# Side-chain swaps in a minibinder against UDP-glucuronosyltransferase

Target, UDP-glucuronosyltransferase: EMEEFVQSSGEDGIVVFSLGSVVKNLTEEKANLIASALAQIPQKVLWRYKGKEPATLGPNTRLFDWIPQNDLLGHPKTKAFITHGGTNGIYEAIHHGVPMVGVPLFADQPDNIAHMKAKGEAVEVNMNTMTSADLLGSLRAAINDPS

Starting binder: RPRISLPEMLRLLFIEYRQDLEYLAEQFLEDARRGDPEEALREYQEDVRDVTEDFIRDVEYYFPYYRRLQ

All structures and effects described here were predicted by computation, and none was measured.

## Trial 1: D58N/Y61F

Under D58N/Y61F, predicted binding was worse than for the starting design. Both swaps lay in the binder's second helix. N58 kept the hydrogen bond to target W66. F61 still rested against target W66 and P68 but, lacking tyrosine's hydroxyl, lost the hydrogen bonds to N70 and D71. That loss was a plausible cause, although the swaps were not separated.

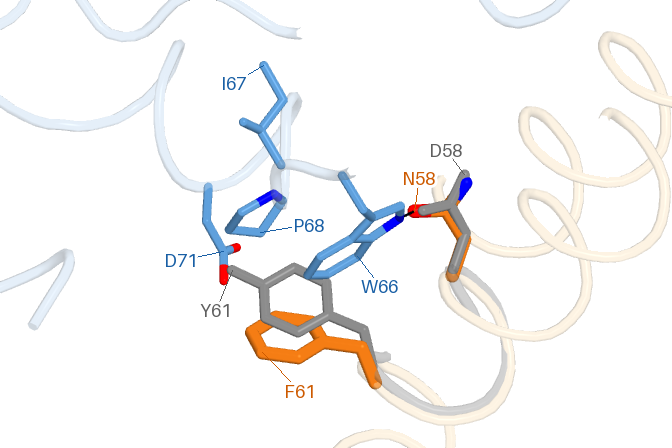
Y61F and D58N near target W66, I67, P68 and D71, with the old binder laid onto the new pose (old side chains gray, new ones orange, target residues blue). In every panel, a dashed line is a polar contact in that particular model; the text follows the consensus of the predictions, so the two can differ.

## Trial 2: Y23H

Applied to the starting design, Y23H was predicted to be neutral for binding. In the first helix, Y23 had touched target V22 and F106, while the smaller histidine reached only F106. One ring apparently served about as well as the other. The starting design remained the current lead.

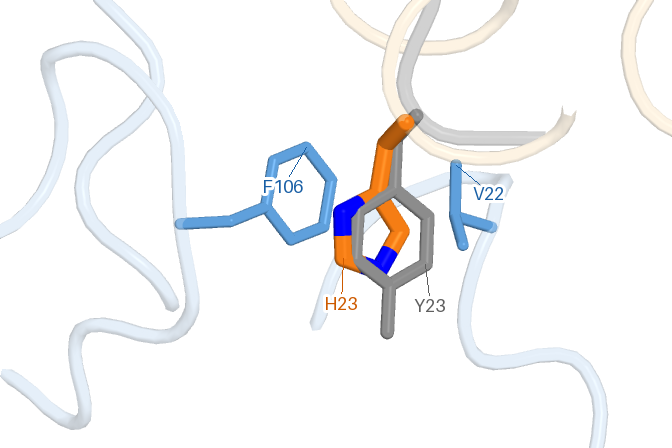
Y23H beside target V22 and F106.

## Trial 3: I4K/E16K

Carrying I4K/E16K, the binder was predicted to bind worse than the current lead. K4, in the N-terminal loop, still lay against target Y91. In the first helix, the charge reversal at position 16 traded a hydrogen bond to target H84 for one to S21. Binder Y65 also lost its bond to target D71. Neither lysine could be blamed individually, and both were dropped.

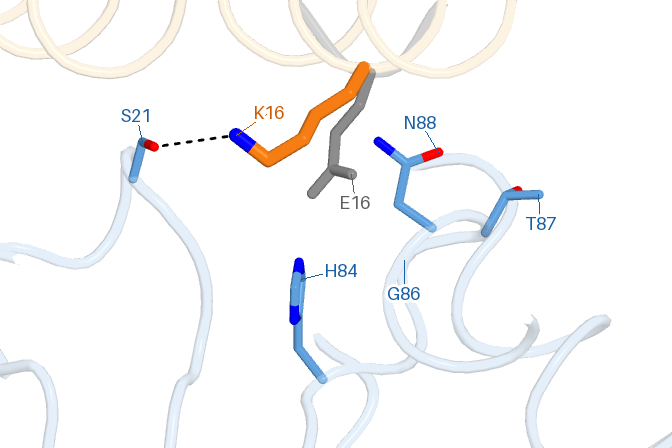
E16K among target S21, H84, G86, T87 and N88.

## Trial 4: D50S/Y62M

D50S/Y62M, compared with the current lead, produced equivalent predicted binding and was not kept. In the second helix, S50 replaced a salt bridge to target K24 with a hydrogen bond to K50. M62 gave up tyrosine's hydrogen bonds to target N88 and E92 and leaned on N70. Either the old bonds mattered little or the new contacts offset them.

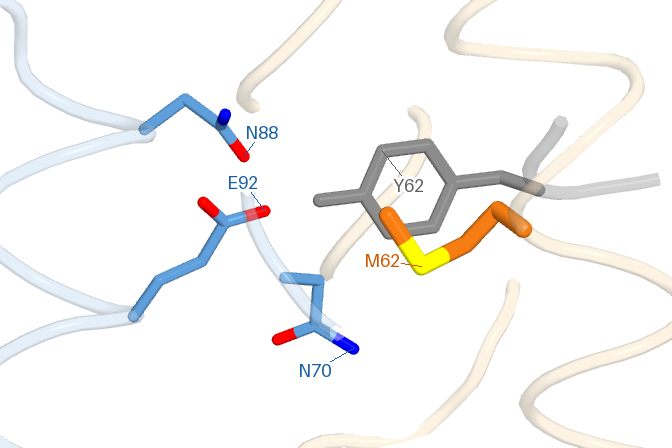
Y62M with target N70, N88 and E92.

## Trial 5: D47G

Under D47G, modelled binding was essentially unaffected, and the current lead stood. Glycine removed a salt bridge from the second helix to target K24. Binder D50 retained its own bridge to that lysine, which may have made the one from D47 dispensable.

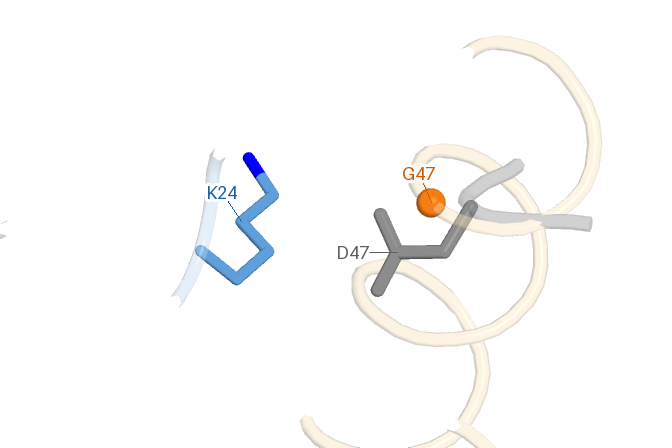
D47G opposite target K24.

## Trial 6: E16A

Applied to the current lead, E16A was predicted to be neutral and was not adopted. Alanine lost the hydrogen bond to target H84 and made no lasting contact, while the backbone of binder P2 gained a bond to target H95. Glutamate had seemingly contributed little here.

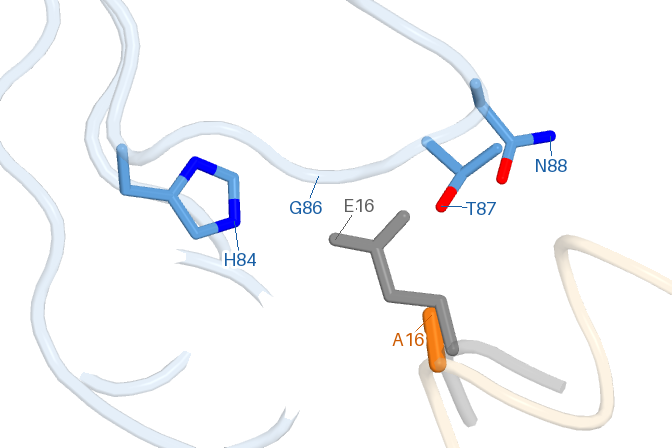
E16A near target H84, G86, T87 and N88.

## Trial 7: R1P/E16D/Y62Q

Carrying R1P/E16D/Y62Q, the binder was predicted to bind far better, and it became the current lead. R1 had only grazed target H95, whereas P1 settled against I94 and H95, with a backbone hydrogen bond to the latter. Q62 lost tyrosine's bonds to target N88 and E92.

D16, one carbon shorter than glutamate, left target H84 to nestle against G86 and T87, hydrogen bonding to T87 and to the backbone of T87 and N88. These residues begin a helix, where free backbone NH groups commonly welcome a carboxylate. That fit offered an attractive explanation, but the gain belonged to the three swaps together.

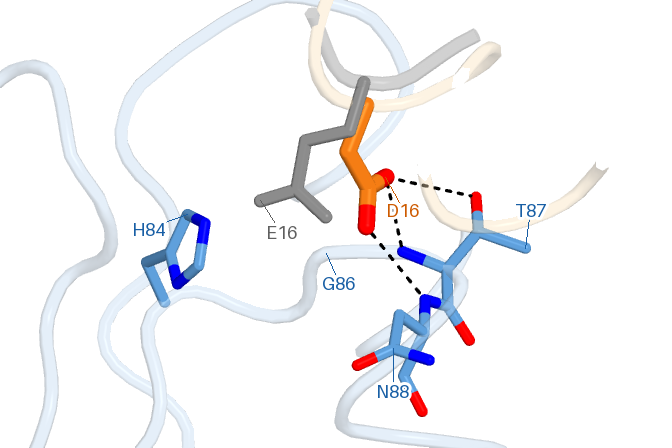
E16D with target H84, G86, T87 and N88.

## Trial 8: Q19S/D58N

Q19S/D58N produced predicted binding equivalent to the current lead's and was not retained. In the first helix, Q19 had touched target A107 and hydrogen bonded to D108, but the short serine hardly reached them. N58 lost the hydrogen bond to target W66. These contacts appeared expendable, which also pointed toward Y61F as the costlier swap in trial 1.

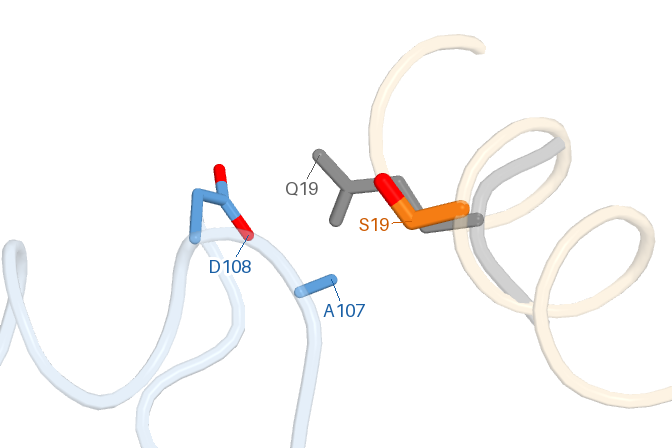
Q19S beside target A107 and D108.

## Trial 9: Y23H/A25R

Under Y23H/A25R, predicted binding was better, making this the current lead. As before, H23 kept target F106 and let go of V22. Position 25, also in the first helix, had no steady target contact as alanine or arginine. The contacts did not explain the gain. Y23H alone had been neutral, but on a different background, so A25R could not simply take the credit.

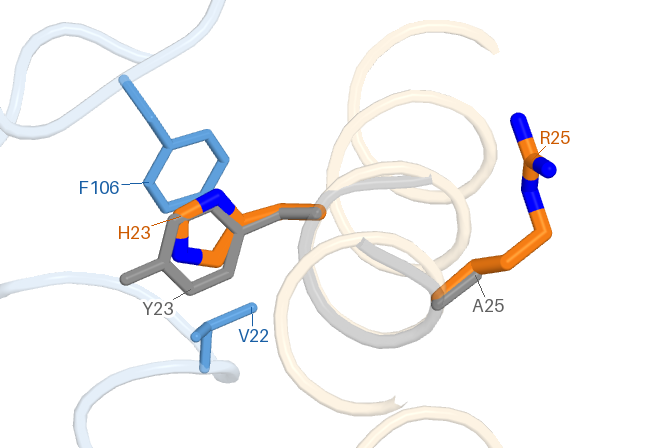
Y23H and A25R, shown with target V22 and F106.

## Trial 10: D16S

Applied alone, D16S was predicted to be highly detrimental to binding and was discarded. Serine hydrogen bonded to target N88 but lost aspartate's hold on G86 and T87. Binder I4 and M9 also lost interactions with target Y91. This swap isolated the importance of D16 in the current lead, suggesting that a small neutral hydroxyl could not replace a well-placed carboxylate.

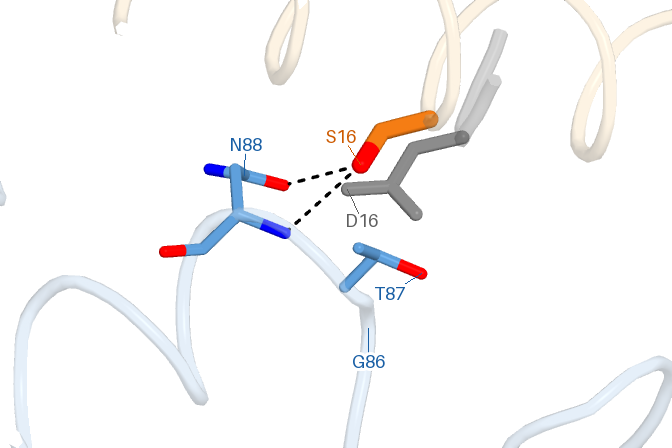
D16S against target G86, T87 and N88.

## Trial 11: P64E

Carrying P64E, the binder was predicted to bind better and took over as the current lead. Neither residue at position 64 made steady contact with the target. Nearby, however, binder Y61 gained hydrogen bonds to the backbone of target P68 and N70, and Q62 bonded to N70. Proline disrupts helical hydrogen bonding, so its removal may have let the second helix seat more comfortably, despite a lost salt bridge between binder D50 and target K24.

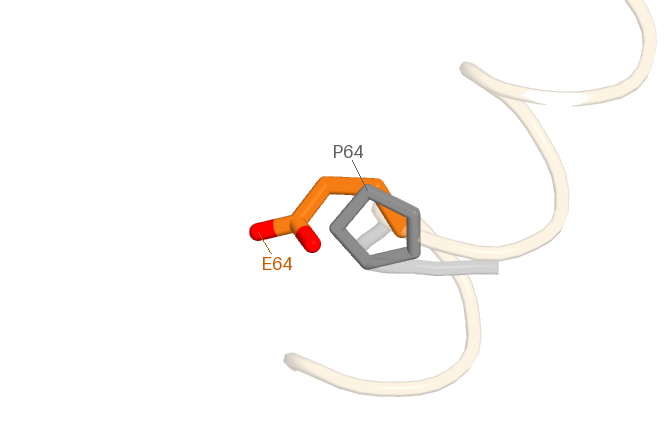
P64E, with no target residue near enough to be drawn.

## Trial 12: D16L/R57Y/Y61L

D16L/R57Y/Y61L produced far looser predicted binding than the current lead and was set aside. The variant could not be placed reliably on the target, so its contacts were unknown. Leucine side chains could not supply the hydrogen bonds of D16 or Y61, a likely cost. The effect of replacing R57, which had lain against target W66, could not be separated.

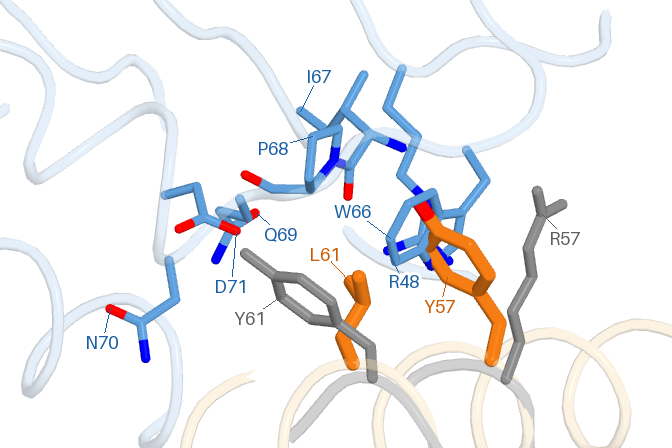
Y61L and R57Y, with the variant laid onto the earlier design's pose, near target R48, W66, I67, P68, Q69, N70 and D71.

## Trial 13: I4P

Under I4P, predicted binding was about the same, so I4 stayed. Proline, which has no backbone NH, lost the backbone hydrogen bond to target Y91 but touched both Y91 and H95. Binder R3 gained a backbone bond to target H95, so the loop seemed able to compensate.

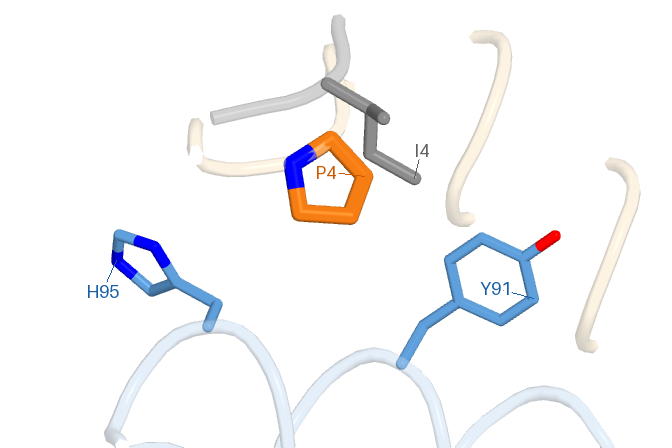
I4P beside target Y91 and H95.

## Trial 14: R57F/Y61Q/R68T

Applied together, R57F/Y61Q/R68T were predicted to be very detrimental to binding, and none was kept. F57 still met target W66. Q61 preserved a hydrogen bond to target D71 but lost tyrosine's bonds to the backbone of P68, N70 and D71. T68, near the end of the second helix, gave up a salt bridge to target D71. The binder's distant N-terminal loop also lost hydrogen bonds. A weakened grip around target D71 was a reasonable inference, though no single swap was isolated.

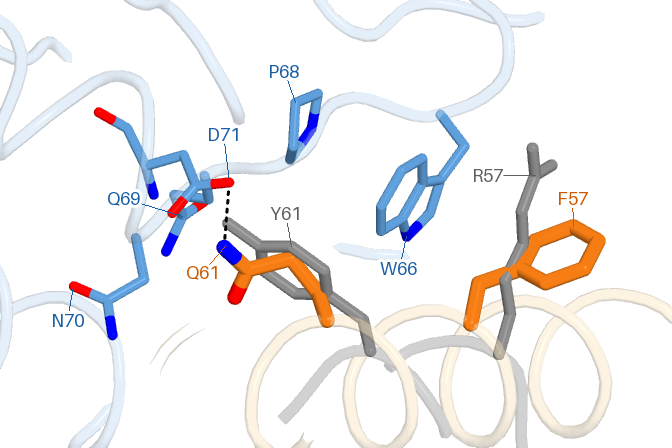
Y61Q and R57F with target W66, P68, Q69, N70 and D71.

## Trial 15: L13N/D16Q/D54E

Carrying L13N/D16Q/D54E, the binder was predicted to bind worse, leaving the current lead in place. In the first helix, N13 only brushed target N88, and the longer, neutral Q16 lost aspartate's hydrogen bonds to T87 and N88. In the second helix, E54 preserved the bond to target S21 and the salt bridges to R48 and K50. Given the D16S result, position 16 was the likeliest source of the decline.

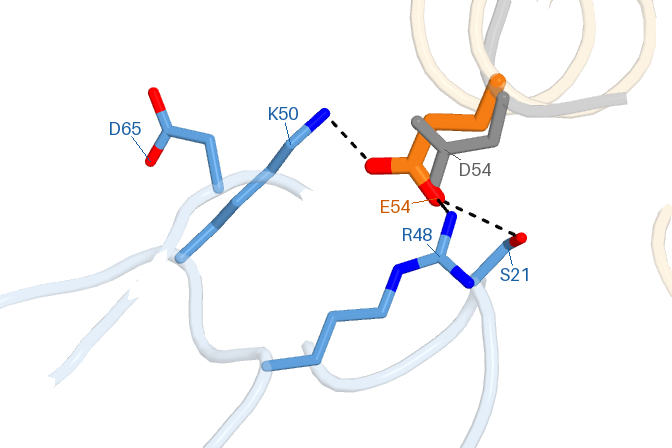
D54E among target S21, R48, K50 and D65.

## Trial 16: D50E

D50E produced modelled binding equivalent to the current lead's and was not carried forward. D50 had only skimmed target K50, while the longer glutamate formed a salt bridge with K24. As in trials 4 and 5, pairing with that lysine seemed to matter little, perhaps because water competes well for exposed charges.

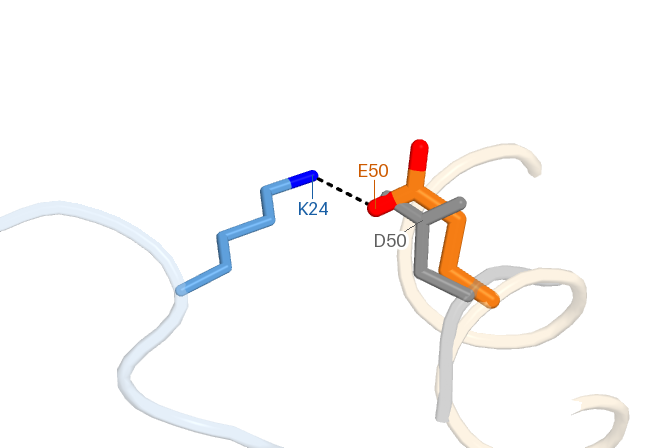
D50E next to target K24.

## Trial 17: D54N/R68F

Under D54N/R68F, predicted binding was worse, and the pair was rejected. N54 kept the hydrogen bond to target S21 but, being uncharged, lost the salt bridges to R48 and K50. F68 lost the bridge to target D71 and found no stable partner. Either loss of charge pairing, or both, could have accounted for the result.

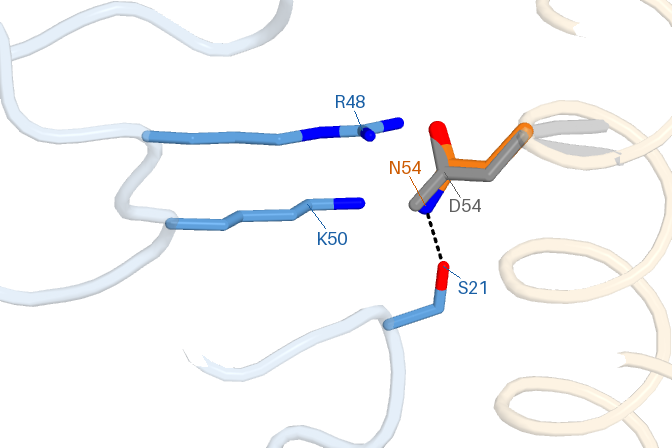
D54N with target S21, R48 and K50.

## What this target wants from a binder

The best design came from trial 11 and carried R1P/E16D/Y23H/A25R/Y62Q/P64E. Its interface was modelled with confidence, and it was predicted to bind far better than the starting design.

Final binder: PPRISLPEMLRLLFIDYRQDLEHLREQFLEDARRGDPEEALREYQEDVRDVTEDFIRDVEYQFEYYRRLQ

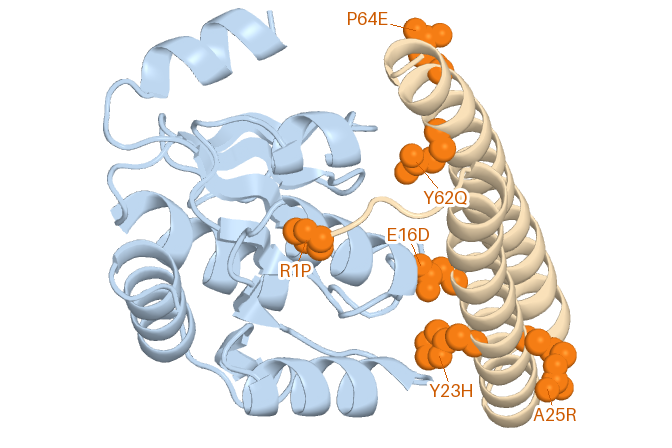
The final complex, with the target pale blue, the binder pale orange and side chains that differ from the start as orange spheres.

The predictions most clearly favored aspartate at binder position 16, a short carboxylate fitted against target G86, T87 and N88. They also favored tyrosine at 61, offering a ring to target W66 and P68 and a hydroxyl to the region around N70 and D71. An acid at 54 facing target R48 and K50, and arginine at 68 facing D71, looked worth keeping. The evidence for 54, 61 and 68 came only from combined swaps.

Nonpolar side chains in the binder's N-terminal loop suited target Y91, I94 and H95, and either tyrosine or histidine at 23 suited F106. Binder positions 19, 47, 50 and 58 tolerated change. The predictions argued against proline at 64, against replacing D16 or Y61, and against removing the charges at 54 and 68 together, and they showed no benefit from extra pairing with target K24.